The starting design is a 94-residue minibinder against acyl-[acyl-carrier-protein]--UDP-N-acetylglucosamine O-acyltransferase from Pseudomonadota. It lays its first two helices against the helical C-terminal end of the target. All structures and binding effects described here come from computer models, and none is an experimental finding.

Target sequence: MPHIGADVKLNDPAFVHDSALLFGKVTVGKGASIWPYVVTRAEIHEIVIGERTNVQDHVMIHVGYTTPTIIGKDCSITHRVVLQGCEIGDRVLIGIGATIMDGAKIGSNSIVAGHSIVTEGSVFPENSIIAGSPAKLVKTVDNSAANLMNAQFYHLNAKNYADGIERLTPENVSALQTKN

Starting design: GDEEEEEAFKLFVAIANLMRNLMRNVVEEAKDDPDYDLDNVYDQLETFLDNFLDELIDQLSEAYGVSDEVIDRMRDEKDKVLEEAREKFEEIAQ

Predicted complex (target, then binder):
């Protein structure tokens, strides 16, 4: 059974896996998805997960002493990411295993490369490709199309998982075309 | 062999249709949302889809060693998917 604490607000998410442990003041936006073994802890401040944002397997989200954790809409917070006390804009992809620390700000349409460490207070503008440990701006590129497609894949797959469908086949992909 | 080539083609079709559906859903969600410029969103998605499907043909062709005939079938399917995506966008944008 998932743990959905008393201060958690679920605003019609697409999917919250049974292994999720959501503690503290957490808002999960419409169409968002929470995948296996996600843990949130907001004993102070708050955690906001925007609309249609996917929070993938084994992600840990905590708050900072002075900062909430705010994630915009249509983001992909991928496997084993750690977020603490940071602000993430819209349509951002945080690569597998990256760490985003207190006070960091990641602008919309950005990608943080896998296994990067975005250090405390780092500020990256929109349309950034960010990589390294410590992370640096690598390139300015509008990543919105790729990031939206990835977020939408997880959104549709979340609906499948909520319906007990855990494998894509040519047949059930064709069924995804039911809406004009 | 022939089984591998047919599997590659089926996988291409499935992924292409999935990507078209994702694109449609993004456009549907953005339609009346003032945070999104619908035409700009569509233009970027169409360019992304076109490039993605070209790369997918290359990757599957290398992975499965497919014939030129199967590559041509994949290209025909790509053109069909892009045309259908455009038609759906025009319906949504009305």
């Amino acid at each position: 059974m998932p743990h959905i604490g008393a201060d958690v607000k679920l605003n019609d998410p697409a999917f919250v896996h049974d292994s999720a442990l959501l503690f503290g003041k957490v808002t999960v936006g419409k169409g968002a998805s929470i995948w296996p073994y996600v843990v949130t802890r907001a004993e102070i401040h708050e955690i906001v997960i925007g609309e249609r944002t996917n929070v993938q397997d084994h992600v840990m989200i905590h708050v900072g002493y002075t900062t909430p954790t705010i994630i915009g809409k249509d983001c992909s917070i991928t496997h084993r990411v750690v977020l603490q006390g940071c602000e993430i804009g819209d349509r951002v992809l945080i690569g597998i295993g990256a760490t985003i620390m207190d006070g960091a700000k990641i602008g919309s349409n950005s990608i943080v490369a896998g296994h990067s460490i975005v250090t405390e207070g780092s500020v990256f503008p929109e349309n950034s490709i960010i990589a390294g440990s410590p992370a640096k701006l690598v390139k300015t590129v509008d990543n919105s199309a790729a990031n939206l497609m990835n977020a939408q894949f997880y959104h549709l797959n979340a609906k499948n998982y909520a319906d007990g469908i855990e494998r894509l086949t040519p047949e059930n992909v064709s069924a995804l075309q039911t809406k004009n | 062999g022939d089984e591998e080539e047919e599997e590659a083609f089926k996988l291409f079709v499935a992924i292409a249709n999935l990507m078209r559906n994702l694109m449609r859903n993004v456009v549907e969600e953005a339609k009346d949302d003032p945070d999104y410029d619908l035409d700009n969103v569509y233009d970027q998605l169409e360019t992304f889809l076109d490039n993605f499907l070209d790369e997918l043909i290359d990757q599957l062709s290398e992975a499965y060693g497919v014939s030129d005939e199967v590559i041509d079938r994949m290209r025909d399917e790509k053109d069909k998917v892009l045309e259908e995506a455009r038609e759906k966008f025009e319906e949504i944008a009305q």

The initial interface is mostly hydrophobic. On the binder's first helix, Ala14 rests on target Pro170, Leu18 on Phe153 and Val173, and Leu22 on Gln152, Phe153 and Leu156. Further along, Met19 and Met23 meet target Met149, and Val26 meets Leu148. From the second helix, Leu45 and Phe48 also reach Met149, along with target Ala145 and Ala146 respectively. Each design below is made from the current lead and compared with it, and replacements always refer to the binder.

With D35R, predicted affinity is about the same. Asp35, in the loop between the two helices, has no steady contact with the target, while arginine here comes near the like charge of target Arg91. Elsewhere, binder Gln44 gains a hydrogen bond to the backbone of Ala145, and Met23 loses contact with Met149. These small shifts may cancel out, and the starting design remains the current lead.

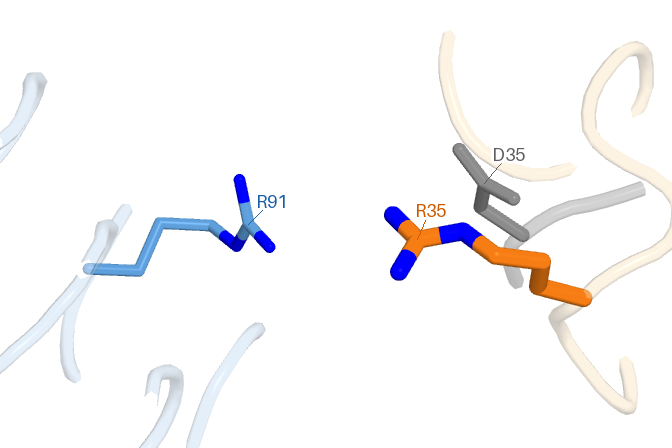
D35R near target Arg91, with the old binder laid onto the new pose, the old side chain gray, the new one orange and the target residue blue. Dashes in these pictures mark polar contacts in a single prediction; the text goes by what most predictions agree on, which may be fewer bonds.

L18N is predicted to bind about as well as the current lead, and is not kept. Leu18 covers target Phe153 and Val173, a greasy surface that would ordinarily suit leucine better than a small polar amide. The model cannot place this design with confidence, so the tie is weak evidence that the position tolerates asparagine.

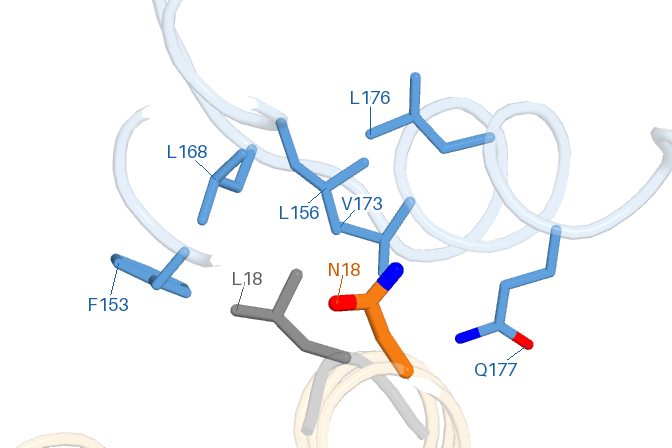
L18N with target Phe153, Leu156, Leu168 and Val173.

L22I+N25P also leaves predicted affinity essentially unchanged. Ile22 keeps target Gln152 and Leu156 but trades Phe153 for Met149, so it remains a hydrophobic residue on a largely hydrophobic surface. Position 25 only grazes Gln152, before and after. Proline usually strains a helix, though no net cost shows in this pair. Neither replacement is carried forward.

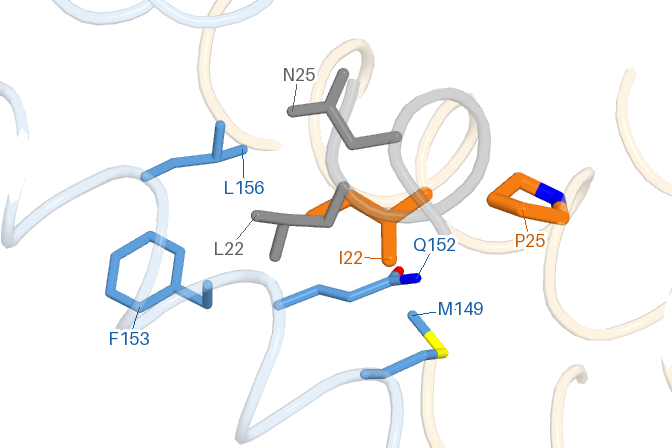
L22I+N25P with target Met149, Gln152, Phe153 and Leu156.

Q44W is predicted to bind worse. Gln44, on the second helix, lightly touches target Asp142, Ser144 and Ala145, where a loop runs into a helix. The tryptophan design has no reliable placement, but a large, rigid ring is plausibly a poor match for a spot that offers polar backbone groups. Glutamine stays.

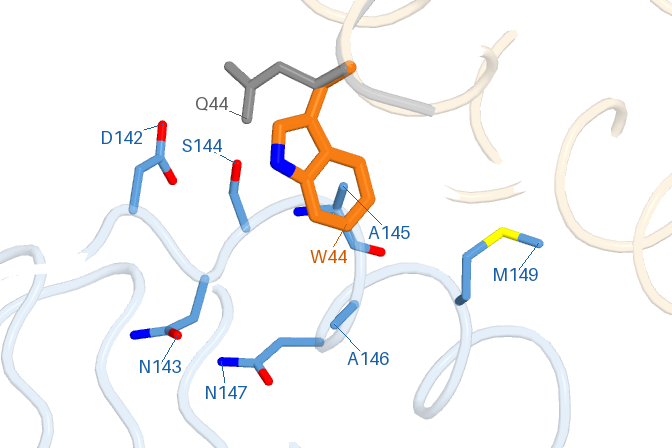
Q44W laid onto the earlier design's pose, beside the target stretch from Asp142 to Asn147 and Met149.

For R24Y+L45Q, predicted affinity is lower, and the pair is dropped. Arg24, on the first helix, only brushes the target's last residues, Thr178 to Asn180, whereas Leu45 sits against Ala145 and Met149. Putting a polar amide on that nonpolar patch seems the likelier problem. However, the new binding arrangement is uncertain, and the two effects cannot be separated.

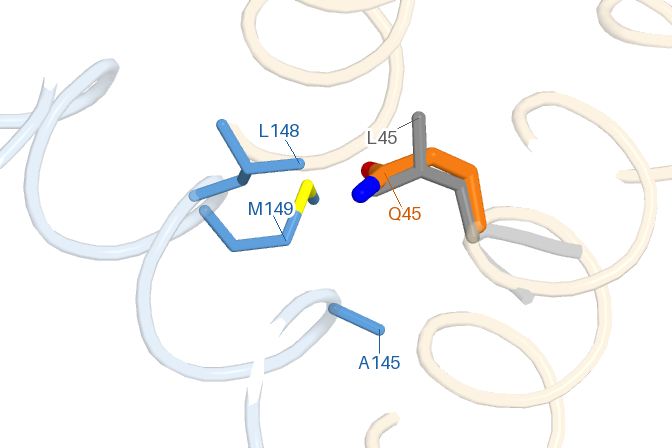
L45Q laid onto the earlier design's pose, with target Ala145, Leu148 and Met149.

K10R+M23A is predicted to bind more tightly and becomes the current lead. Lys10, early in the first helix, has no lasting contact, but Arg10 lies against target Pro170 and forms a salt bridge with Glu171. Arginine's reach and broad charged tip suit a proline with an acid next door. Ala23 still touches Met149, and its smaller size may let the surfaces settle closer. Binder Val26 now reaches Met149 too, Asn40 hydrogen-bonds to Asp142, and Gln44 to the backbone of Ala145. Either replacement, or both, could be responsible.

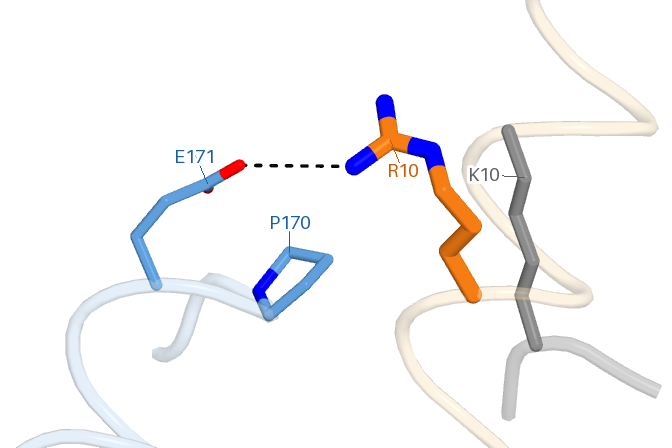
K10R with target Pro170 and Glu171.

Predicted affinity is higher with V26I+Y36K, and both replacements are carried forward. In the binder's loop, Tyr36 simply leans on target Ser144, while Lys36 hydrogen-bonds to it and makes a salt bridge with Asp142. A flexible, positive side chain is a natural partner for that polar, acidic spot. Ile26 keeps valine's contacts with Leu148 and Met149, though not Ala145. Binder Phe48 picks up Asn150, while Leu22 slips off Met149 and Asn40 loses its bond to Asp142. The salt bridge is an appealing explanation, but isoleucine may contribute as well.

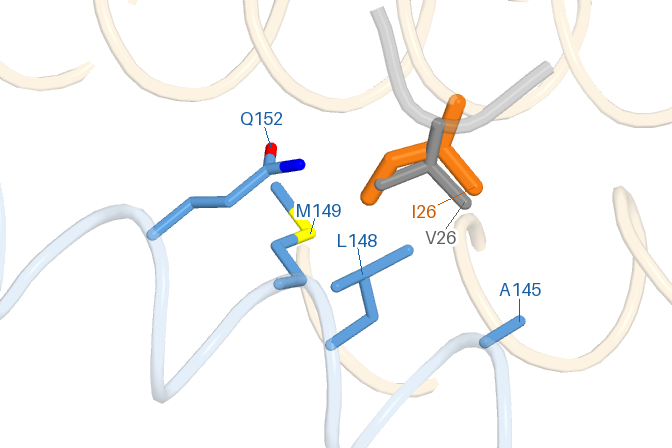
V26I with target Ala145, Leu148, Met149 and Gln152.

N17L+L22K is predicted to bind more weakly, so the current lead stands. Position 17, on the first helix, skims target Gln177 with either side chain. Lys22 keeps Leu156 but loses the contact that leucine makes with Gln152, and it brings a charge onto a largely nonpolar surface. Given the earlier tie with isoleucine, position 22 seems to accept another hydrophobic residue more readily than a charged one.

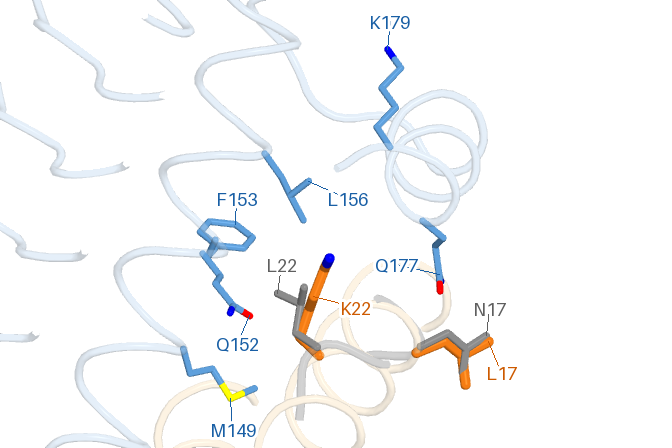
N17L+L22K with target Met149, Gln152, Phe153, Leu156 and Gln177.

A14Y+Q44H is predicted to bind far worse and is set aside. In the current lead, Ala14 fits against target Pro170 and Val173, probably with little room for tyrosine. Gln44 by now hydrogen-bonds to the backbone of Asp142, Ala145 and Ala146, a pattern that histidine's shorter, stiffer side chain would struggle to copy. Both explanations are tentative, since the model finds no convincing pose for this design.

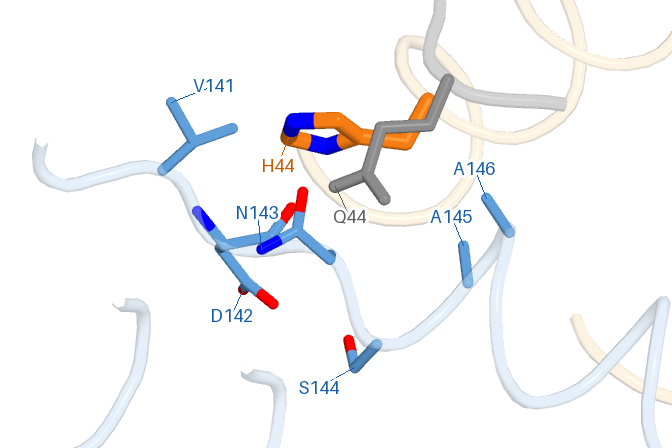
Q44H beside the target stretch from Val141 to Ala146.

With E5Q+I15L, the binder is predicted to bind better, and this design takes over as the current lead. Ile15, on the first helix, touches target Val173, and Leu15 reaches Leu168 as well. Leucine branches further from the backbone, which may help it span this hydrophobic patch, and it generally favors helices. Position 5 has no steady contact either way, although removing its negative charge could matter indirectly.

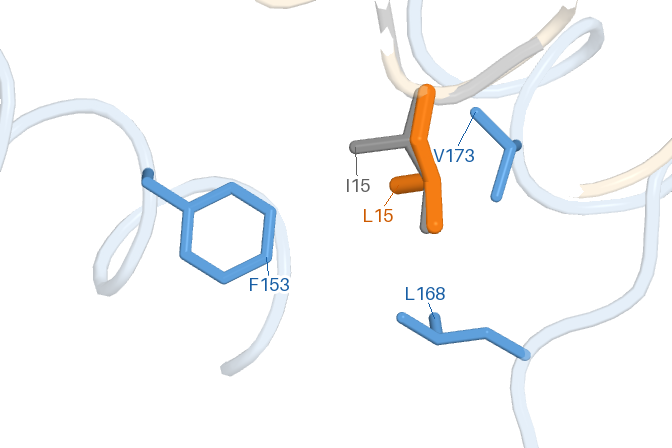
I15L with target Phe153, Leu168 and Val173.

Predicted affinity is much lower for M19E+A23V, which is not kept. Met19 lies across target Met149 and Phe153. Glutamate retains only Met149 and puts a carboxylate in a nonpolar setting, where shedding water is costly. Val23 touches Met149 just as alanine does, but with more bulk. The disturbance spreads, as binder Leu15 loses Leu168, Ile26 loses Ala145, and Asn40 loses a hydrogen bond to the Asp142 backbone. The charge is the more obvious suspect, though valine may share the blame.

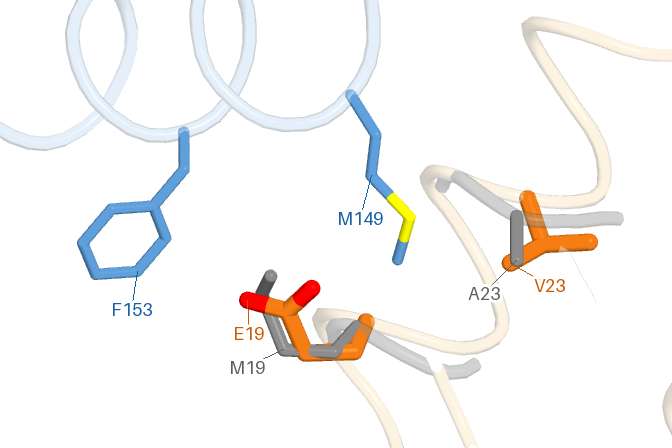
M19E+A23V with target Met149 and Phe153.

I26R+F48Q is predicted to bind much more weakly and is discarded. Arg26 touches the same target residues as isoleucine: Ala145, Leu148 and Met149. Gln48 keeps Ala146 and Met149, loses Asn150, and even adds a hydrogen bond to the Ala146 backbone. Binder Leu22 gains Phe153, but Leu15, Leu18 and Ala23 lose Leu168, Leu156 and Met149 respectively. Touching the same residues need not mean suiting them, and the likely cost is that polar groups replace hydrophobic cover around Met149.

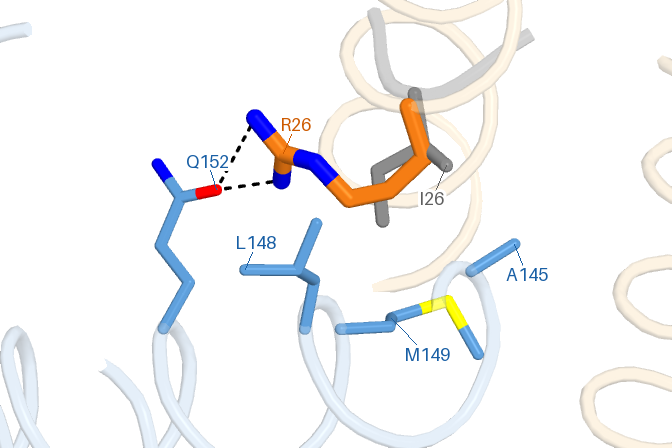
I26R with target Ala145, Leu148, Met149 and Gln152.

R20F+D35K is predicted to bind more tightly, making it the current lead. Neither position 20 in the first helix nor position 35 in the loop contacts the target steadily, before or after. Elsewhere, binder Leu15 gains Phe153, while Val41 loses Ala145 and Leu49 loses Met149. These contacts do not explain the improvement.

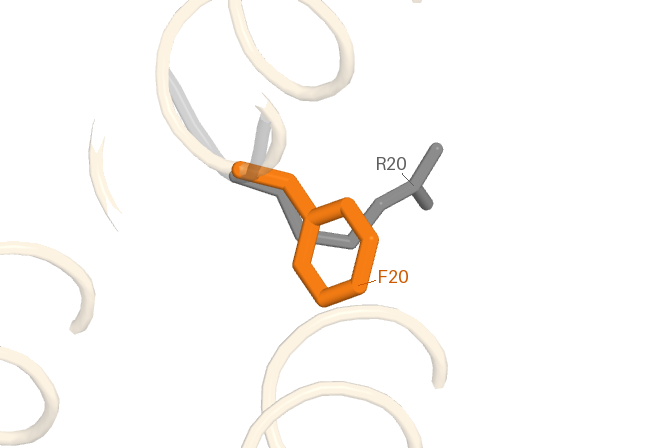
R20F, with no target residue close enough to be drawn.

For R10K+K36Y, predicted affinity is far lower, so arginine and lysine stay. Both replacements restore starting residues. Lys10 still meets target Pro170 but misses the salt bridge with Glu171, despite carrying the same charge as arginine. Tyr36 gives up the salt bridge with Asp142 and the hydrogen bond to Ser144, making only glancing contact there. It also removes a positive charge near target Arg91, apparently too little compensation. Binder Ile26 loses Gln152 and Gln44 loses its packing against Ala146. The result suggests that at least one of these charged anchors matters.

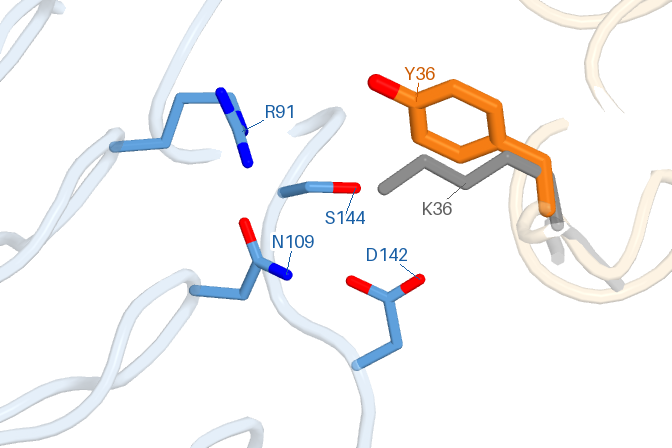
K36Y with target Arg91, Asn109, Asp142 and Ser144.

R10K+Q44I is predicted to bind much worse and is dropped. Lys10 again lacks the salt bridge to target Glu171. Ile44 rests on Ala145 and Ala146, but a hydrocarbon side chain cannot make glutamine's hydrogen bonds to the target backbone. Binder Asn40 also loses its bond to Asp142, Leu15 leaves Leu168, and Leu49 takes over from Leu45 on Met149. The cost cannot be divided between the replacements, although tryptophan, histidine and isoleucine at position 44 all appear in designs with lower predicted affinity.

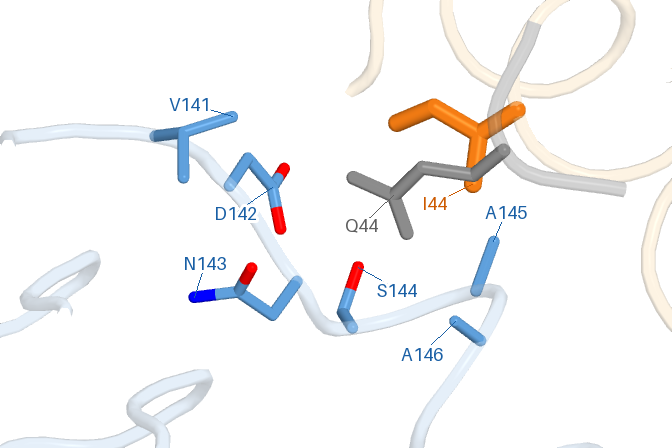
Q44I beside the target stretch from Val141 to Ala146.

V27A is predicted to bind better and becomes the current lead. Position 27, late in the first helix, has no steady target contact as either residue, so the interface offers no direct explanation. Alanine favors helices more than valine does, and it may steady the segment that carries Ile26.

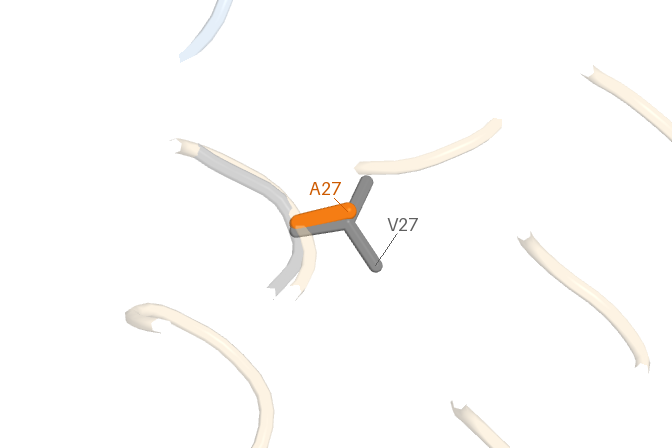
V27A, with no target residue near enough to be shown.

With I26L+L45M, the binder is predicted to bind far more weakly, and the current lead is unchanged. Leu26 keeps target Leu148, Met149 and Gln152 but loses Ala145. Met45 touches Ala145 and Met149 just as leucine does, yet binder Met19 and Leu22 both come away from Met149. Both replacements are hydrophobic and conservative, which suggests that side-chain shape also matters in this cluster.

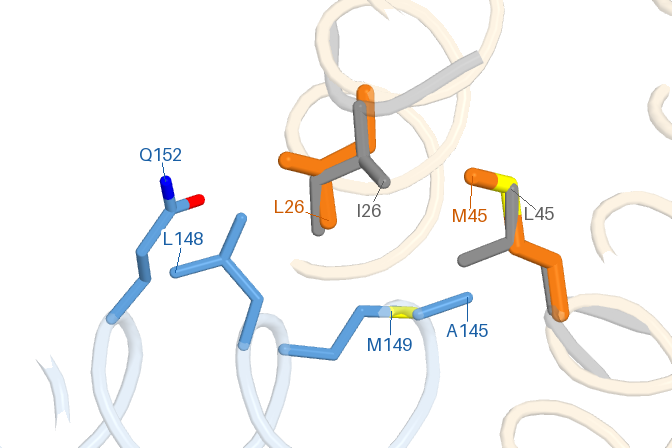
I26L+L45M with target Ala145, Leu148, Met149 and Gln152.

The best design overall is the lead that V27A produces, which carries E5Q+K10R+I15L+R20F+M23A+V26I+V27A+D35K+Y36K. Its predicted affinity is far higher than that of the start, and its interface is modelled with confidence.

Final design: GDEEQEEAFRLFVALANLMFNLARNIAEEAKDDPKKDLDNVYDQLETFLDNFLDELIDQLSEAYGVSDEVIDRMRDEKDKVLEEAREKFEEIAQ

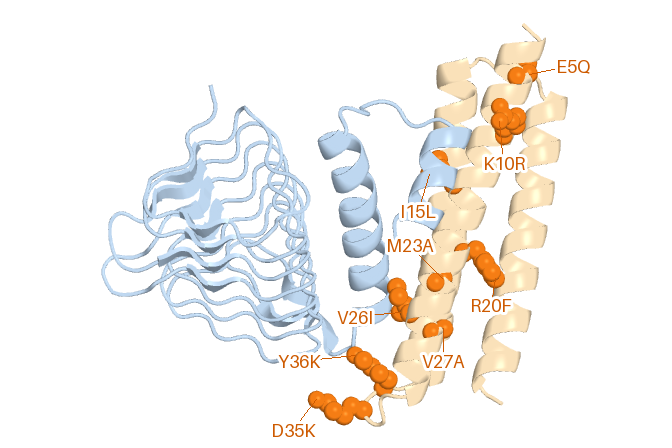
The whole final complex, with the target pale blue, the binder pale orange and the side chains that differ from the start as orange spheres.

For this target, the predictions favor a closely fitted hydrophobic center with polar anchors at its edges. Target Met149 is the hub, surrounded by binder Met19, Leu22, a small Ala23, Ile26, Leu45 and Phe48. Binder Leu11, a small Ala14, Leu15 and Leu18 extend that cover over target Phe153, Leu156, Leu168, Pro170 and Val173. At one edge, the models favor arginine at binder position 10 to pair with Glu171. At the other, they favor lysine at 36 for Asp142 and Ser144, and glutamine at 44, supported by Asn40, to hydrogen-bond with the target backbone. Away from the interface, they prefer alanine to valine at 27.

The predictions argue against charged or polar residues at binder positions 19, 22, 26, 45 and 48, bulk at 14, and rings or hydrocarbon side chains in place of Gln44. Even similar hydrophobic residues around target Met149 call for caution. Most of these preferences come from paired replacements, so they are firmer as an overall pattern than for any single position.